# Fitting a minibinder to the strands of a plant β-propeller

An exposed β-strand poses a double chemical problem: its backbone needs hydrogen-bond partners, while its nonpolar side chains need shelter from water. The site studied here combined such strands with an acidic helical patch. It belonged to an F-box protein AT5G49610-like β-propeller domain-containing protein from Triticinae, and the binder was a 77-residue minibinder.

Target sequence: MNGAVLRDARDIQQFHVVLTVVDNVDEQNRRALACVYSSETGIWGDLISAPVPSKVPTSLLISDDATMVCTIRPGVLLGDSLYWILSGNFAGILNFDLKKQSLAVIQVPRHILQNGFYNSWIVRAEGGGLGLLWKIDHSFQLWKRKTDCDAVVSWVLERTIELNNLLPLCAIWSQIILGFAEENNAVFVWTDGLLFMVHLDSLQFKELCEPRTISYYHPFESVYTPGEYVL

Starting binder: HQTPFEIMQEVLPPELGEVLARELFLGNDYLSFTIEKLPSPDPDIQIWRITVYDRDNRIVGVGRLIIRSDGTFRLER

Computed backbone of the complex, before any changes:
Amino acid sequence: MNGAVLRDARDIQQFHVVLTVVDNVDEQNRRALACVYSSETGIWGDLISAPVPSKVPTSLLISDDATMVCTIRPGVLLGDSLYWILSGNFAGILNFDLKKQSLAVIQVPRHILQNGFYNSWIVRAEGGGLGLLWKIDHSFQLWKRKTDCDAVVSWVLERTIELNNLLPLCAIWSQIILGFAEENNAVFVWTDGLLFMVHLDSLQFKELCEPRTISYYHPFESVYTPGEYVL
Amino acid sequence: HQTPFEIMQEVLPPELGEVLARELFLGNDYLSFTIEKLPSPDPDIQIWRITVYDRDNRIVGVGRLIIRSDGTFRLER
């Protein structure tokens, strides 16, 4: 289950809490669900729902577990929309439109599903829309969501970034994206015990070498917990 | 059988939204969080882990939501 807290656009003293979950009780009619708390009303609003598309064939997915909103990847705010990763026996992107208060499930490119959607991250595309950063081999591919006038969702490859030419270590077997930094338009990259912040616009990078920094960006309990520097 | 969300609405009192915002919302305009149910040795207590993220995907808080069968709750940091 995931959520977000955000200030009201009209009154900065007011806030909203969004909660979201996937309901898998009816396997033939799975639904994404959301509910909004308003500090103005002091209550949770009516249930908002959208259909989750049919399961993809098991050969296209890593897991046959029930579809869920990914619990290790926080939601991303891009303009007036919240986005989350969906994982399990269906994989894709969940969108909550804050203005319309509507949910939609966005399908991702089939070749990303087949070759490792688990190595992808929601990012801001050029122009401020929805993007998907996908790690393949030693490269990042930045994909932009494009909505056709016929309501057909498509993805366009914007950029390919070759990490071996960018980062100083060239020790390339275990590059792991830890997250997207929306405010800085950057990604956190873990490789060979080092943490980098890579800016998507300039491709400039900064090594984050403080031990406390690792615990803030790496949620695995075996390494650090927030506020602690040693397990 | 109730959906996870229907169960959450019954267990999540209206004031929980206020507590989540006030305790998690540290002067920012936006925070995201994840909520994960943990095992509980006491059948009258539910334990949930909350991880809080800023806009730059930094972990700015980790806490536990403790919910009792009488509907009382607390957020433990």

All structures and outcomes came from computational prediction, and no binding was measured.

In the starting model, the binder's first strand paired with the target's N-terminal strand, from M1 to R7. The binder's first helix lay against target residues including F15, L19 and V21, and a binder loop reached target E182 to N184. Every mutation below was made in the binder, and each mutant was compared with its parent, the best design up to that point.

## G17A, Y30E and S32Y

In simulations, this mutant bound about as favorably as the parent, which was kept. On the strand, Y30 had touched target A4, L6, L77 and L82 and hydrogen-bonded to the G75 backbone. Glutamate retained only L77 and sat near the like-charged target E182. However, the new Y32 lay against target A4, G75 and V76 and hydrogen-bonded to the L77 backbone, while A17 in the helix met target Y37 and W44. These gains may have offset the loss.

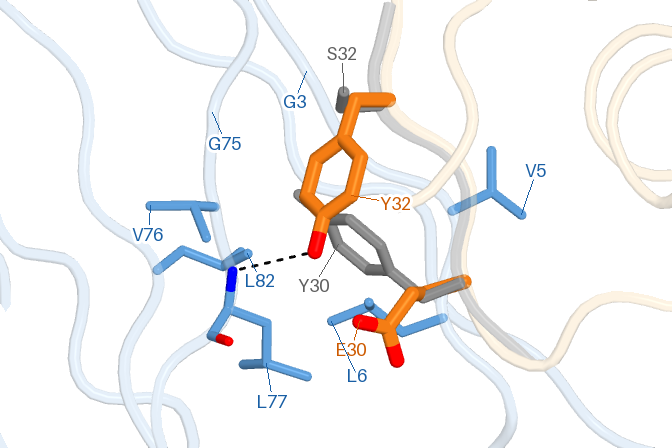
Y30E and S32Y near target L6, G75, V76 and L77, with old side chains gray, new ones orange and target residues blue. In every panel, a dashed line is a polar contact in that particular model; the text counts only contacts that most of the models share.

## P13R, E18A and I35V

The predicted change in binding was an increase, and this mutant became the parent. In the helix, P13 had only grazed target W44, whereas arginine reached target Y37 and hydrogen-bonded to the G42 backbone. A18 gave up glutamate's contacts with target F15 and Y37, and V35 preserved the strand's pairing with target M1. The binder also shifted, so no single mutation could be credited.

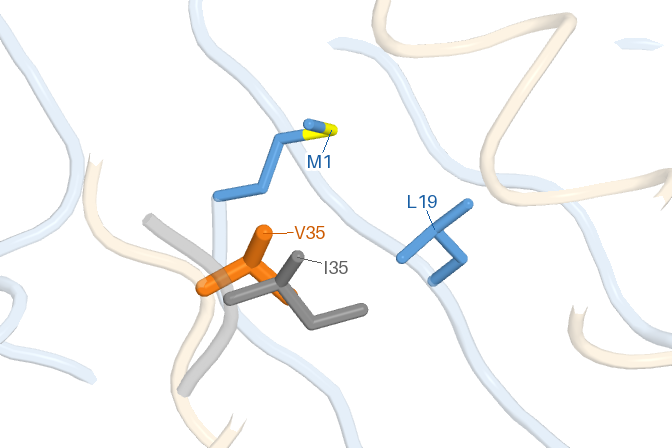
I35V beside target M1 and L19.

## D56Y and I59F

Modeling suggested that these loop mutations cost affinity, and they were discarded. D56 had hydrogen-bonded to the target backbone from E182 to N184 and to the N184 side chain. Tyrosine merely rested against target E183. F59 found target Y229 where isoleucine had lacked a steady partner. The aspartate's hydrogen bonds probably outweighed both this gain and the relief of its repulsion with target E183.

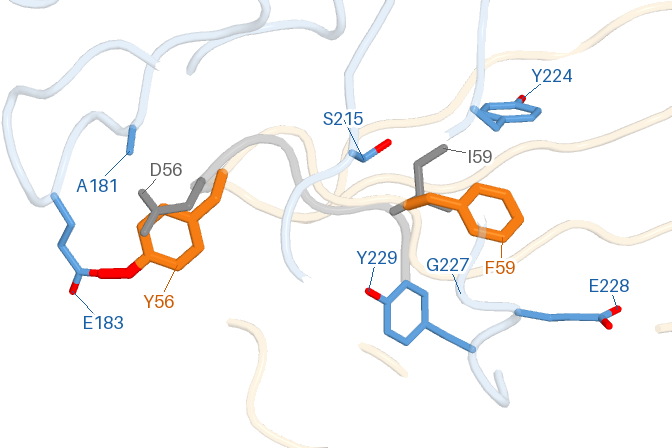
D56Y and I59F with target A181, E183 and Y229.

## L20Q, L24V and F33W

This mutant was expected to bind far more weakly, and it could not be placed reliably on the target. In the parent's helix, L20 had touched target V5, and L24 target F15. On the strand, F33 had fitted against target G3, A4, V5, V17 and L19. Tryptophan may have been too bulky there, although the polar glutamine or shorter valine could also have contributed.

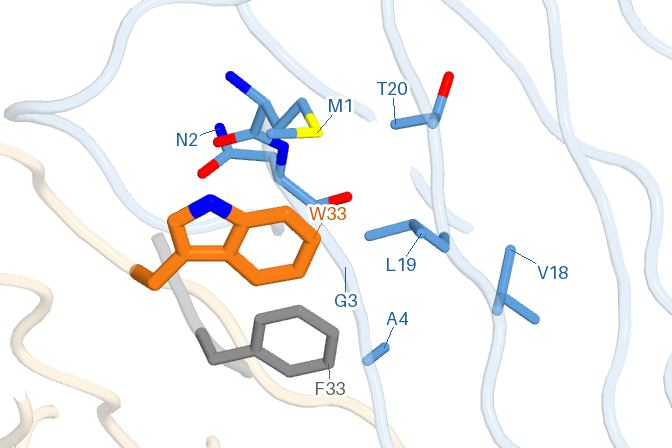
F33W laid onto the parent's pose, near target G3, A4 and L19.

## L20F and L31P

Predicted affinity fell below that of the parent. L31 had made a backbone hydrogen bond with target V5, which vanished with proline. Because proline has no amide hydrogen and fits poorly within a β-strand, disrupted pairing was a likely cause. In the helix, F20 also exchanged leucine's contact with target V5 for one with V17.

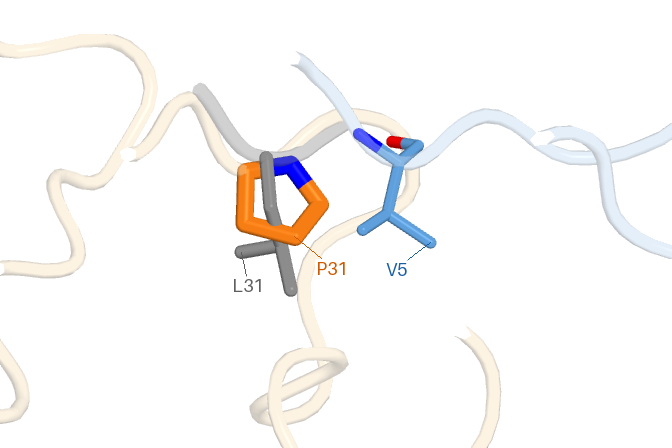
L31P beside target V5.

## M8V and F33S

In simulations, this mutant bound much less favorably than the parent and had no dependable placement. M8 in the helix had covered target M1 and L19, next to the surface occupied by F33. Shortening one side chain and replacing the other with a small polar group probably left this nonpolar patch poorly filled.

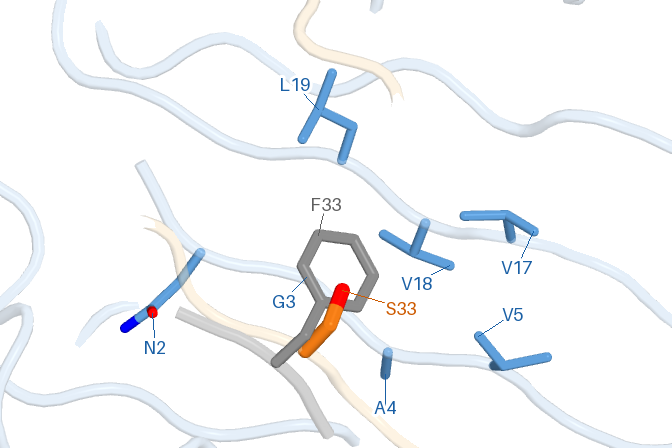
F33S laid onto the parent's pose, near target G3, V5, V17 and L19.

## R13P and L20I

Computed binding improved, and this mutant became the parent. Restoring proline removed the hydrogen bond to target G42, but its ring now lay against target Y37 and W44. Where L20 had touched only target V5, isoleucine met V5, L6, R7 and F15. As the binder shifted, its L16 also reached target V5 and V17. A closer nonpolar fit along the helix plausibly explained the gain, which could not be divided between the mutations.

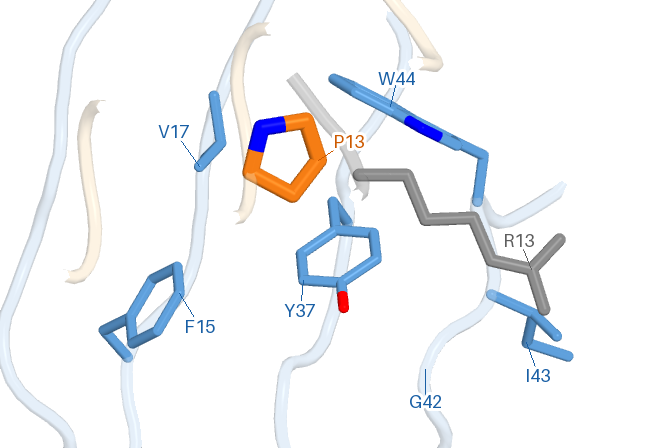
R13P near target Y37, G42 and W44.

## Y30T, V35I and E36K

Modeling suggested a large loss of affinity from these strand mutations. T30 retained target L6 and L77 but lost A4, L82 and the hydrogen bond to G75. I35 paired with target M1 as valine had, while K36 largely withdrew from glutamate's partner, target T71. The missing tyrosine ring may have mattered because, unlike in the earlier Y30E mutant, no Y32 was present to compensate.

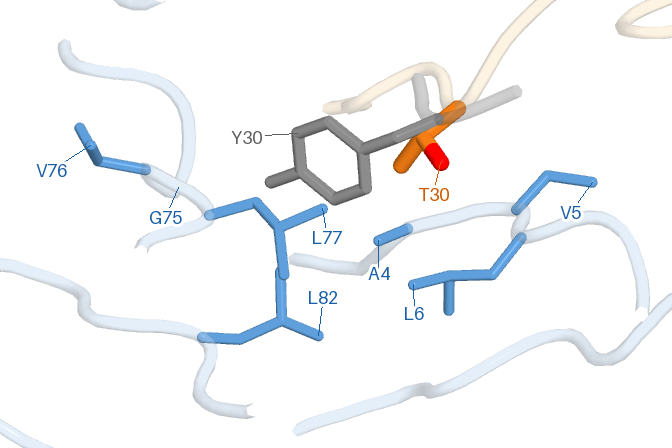
Y30T among target A4, L6, G75, L77 and L82.

## N57E and I59G

This mutant was expected to lose much of the parent's affinity. Both loop residues had only brushed the target. The binder now adopted a different pose, with E57 against target M197 and G59 scarcely engaged. The original contacts did not explain so large an effect, though added charge near the acidic patch or a more flexible loop might have contributed.

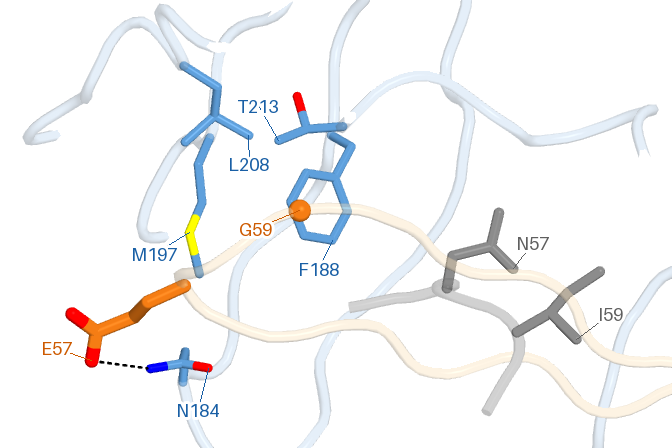
N57E and I59G near target F188, M197 and L208, with the parent laid onto the new pose.

## L31I and F33L

Predicted affinity was greatly diminished. Both strand positions kept their backbone hydrogen bonds, and I31 added a side-chain contact with target V5. However, L33 no longer reached target N2, V17 or L19. Strand pairing and nonpolar character thus seemed insufficient without the reach of the phenyl ring.

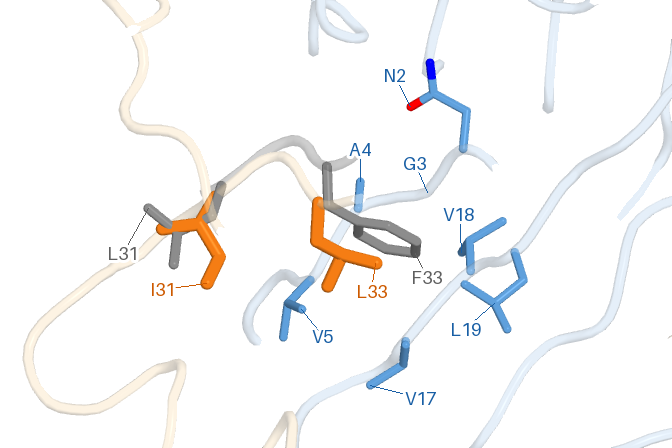
F33L and L31I with target G3, V5, V17 and L19.

## L24F, F33M and R55Q

In simulations, this mutant bound far less favorably than the parent. M33 kept target G3, V5 and L19 but lost N2, A4 and V17. In the helix, F24 lost leucine's contacts with target R7 and I12. In the loop, Q55 maintained backbone hydrogen bonding but could not reproduce arginine's salt bridge to target E182. Any of these losses could have contributed.

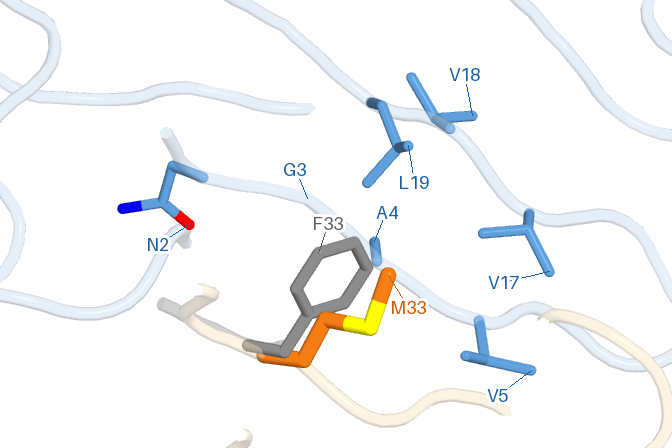
F33M near target G3, V5, V17 and L19.

## L16F, L24A and F33I

The computed effect on binding was a steep decrease. In the helix, L16 had touched target V5 and V17, and L24 target R7 and I12, but neither replacement held a steady contact. I33 stayed paired with the target strand yet covered only G3 and V5. These substitutions were all nonpolar, which suggested that shape mattered as well as hydrophobicity.

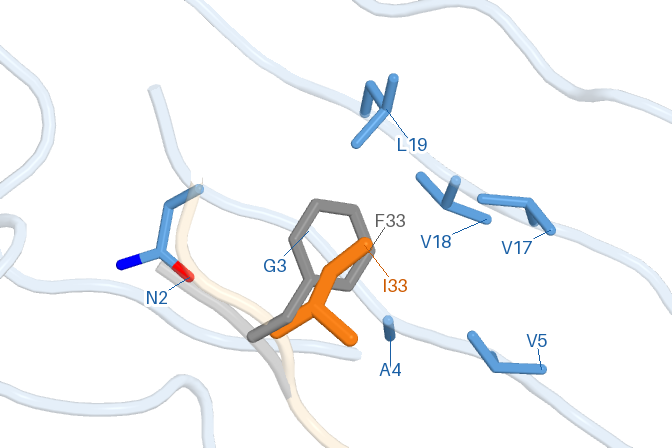
F33I near target G3, V5, V17 and L19.

## L31D, F33L and T34Q

Modeling suggested that this mutant lost affinity severely, and it yielded no trustworthy complex. All the mutations lay in the pairing strand, where L31 had bonded to the backbone of target V5 and T34 had touched target N2, T71 and P74. Aspartate favors β-structure poorly and may have compounded the loss of the F33 ring.

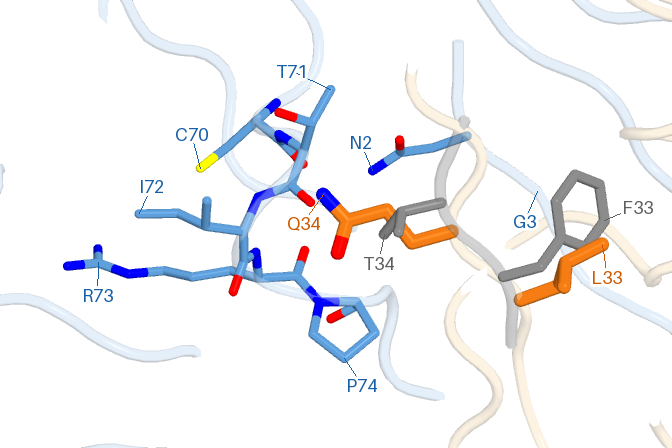
F33L and T34Q laid onto the parent's pose, near target N2, G3, T71 and P74.

## F5L, I20R and E23L

This helix mutant was expected to bind far more weakly, and its position on the target was unresolved. F5 had covered target M1, L19, V21 and C35, whereas E23 had lacked a steady partner. Leucine offered less surface at position 5, and arginine at position 20 would have brought positive charge to a largely nonpolar spot beside target R7. Either could have been costly.

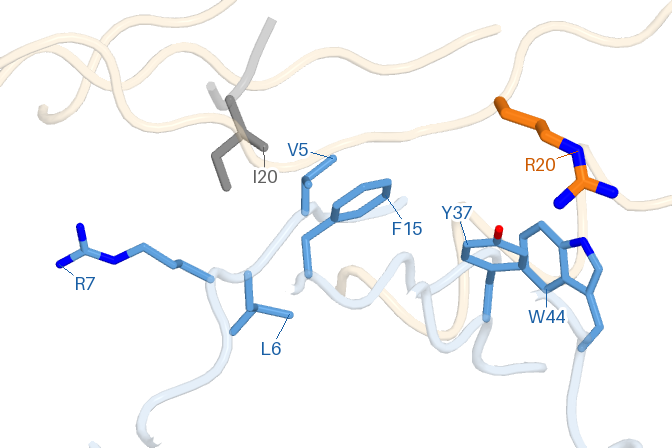
I20R laid onto the parent's pose, near target V5, L6, R7 and F15.

## L16E and R58K

Predicted affinity declined relative to the parent. E16 lost leucine's contacts with target V5 and V17, and as the binder shifted, its I20 left target L6, R7 and F15. Loop position 58 only skimmed target Y216 with either side chain. A carboxylate on the helix's nonpolar face was therefore the likelier cause.

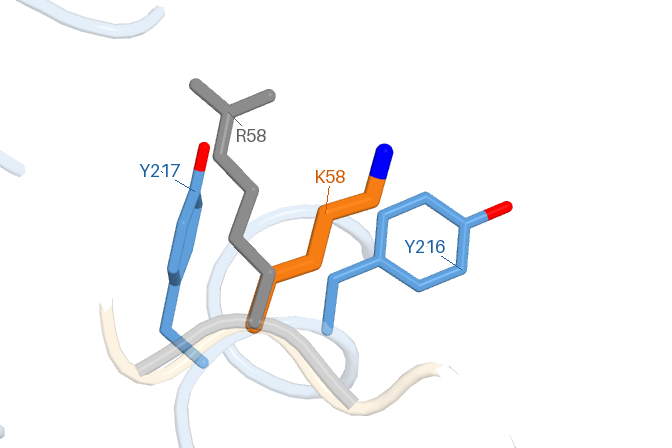
R58K near target Y216 and Y217.

## I20L, F25A and Y30E

In simulations, this mutant bound much less favorably than the parent. L20 traded isoleucine's broad footprint for target V17 alone, and E30 kept none of tyrosine's contacts. A25 in the helix met target F15, where phenylalanine had been unengaged. That gain apparently could not offset the losses, and again there was no Y32 to compensate.

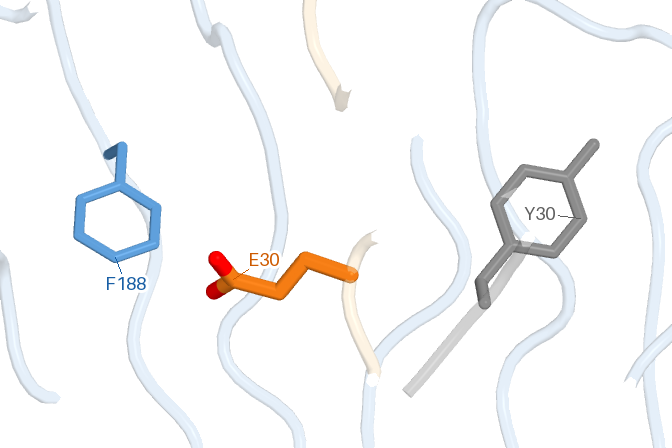
Y30E near target F188, with the parent laid onto the new pose.

## What the predictions favored

The best design was the parent established by R13P and L20I. It differed from the start by E18A, L20I and I35V, and was predicted to bind far better, with a confidently modeled interface.

Final binder: HQTPFEIMQEVLPPELGAVIARELFLGNDYLSFTVEKLPSPDPDIQIWRITVYDRDNRIVGVGRLIIRSDGTFRLER

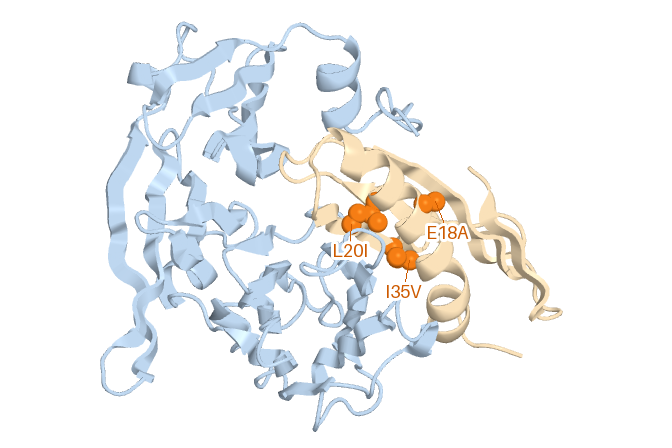
The final complex, with the target pale blue, the binder pale orange and side chains that differ from the start as orange spheres.

Most mutations were tested in groups, so preferences at single positions remained inferences. The predictions favored a binder strand paired with target M1 to R7 through positions 29, 31, 33 and 35. Phenylalanine suited position 33, where it spanned target G3, V5, V17 and L19, and every mutant that replaced it fared far worse. Tyrosine suited position 30, covering target L6, L77 and L82, although a mutant carrying Y32 tolerated its loss.

On the binder's helix, the models favored closely fitting nonpolar side chains: F5, M8, P13, L16, I20 and L24. In the loop, they favored R55 for its salt bridge to target E182 and D56 for its hydrogen bonds around target N184. They argued against proline or aspartate at strand position 31, charge at helix positions 16 and 20, a bulky replacement for D56, and any change that gave up the ring of F33.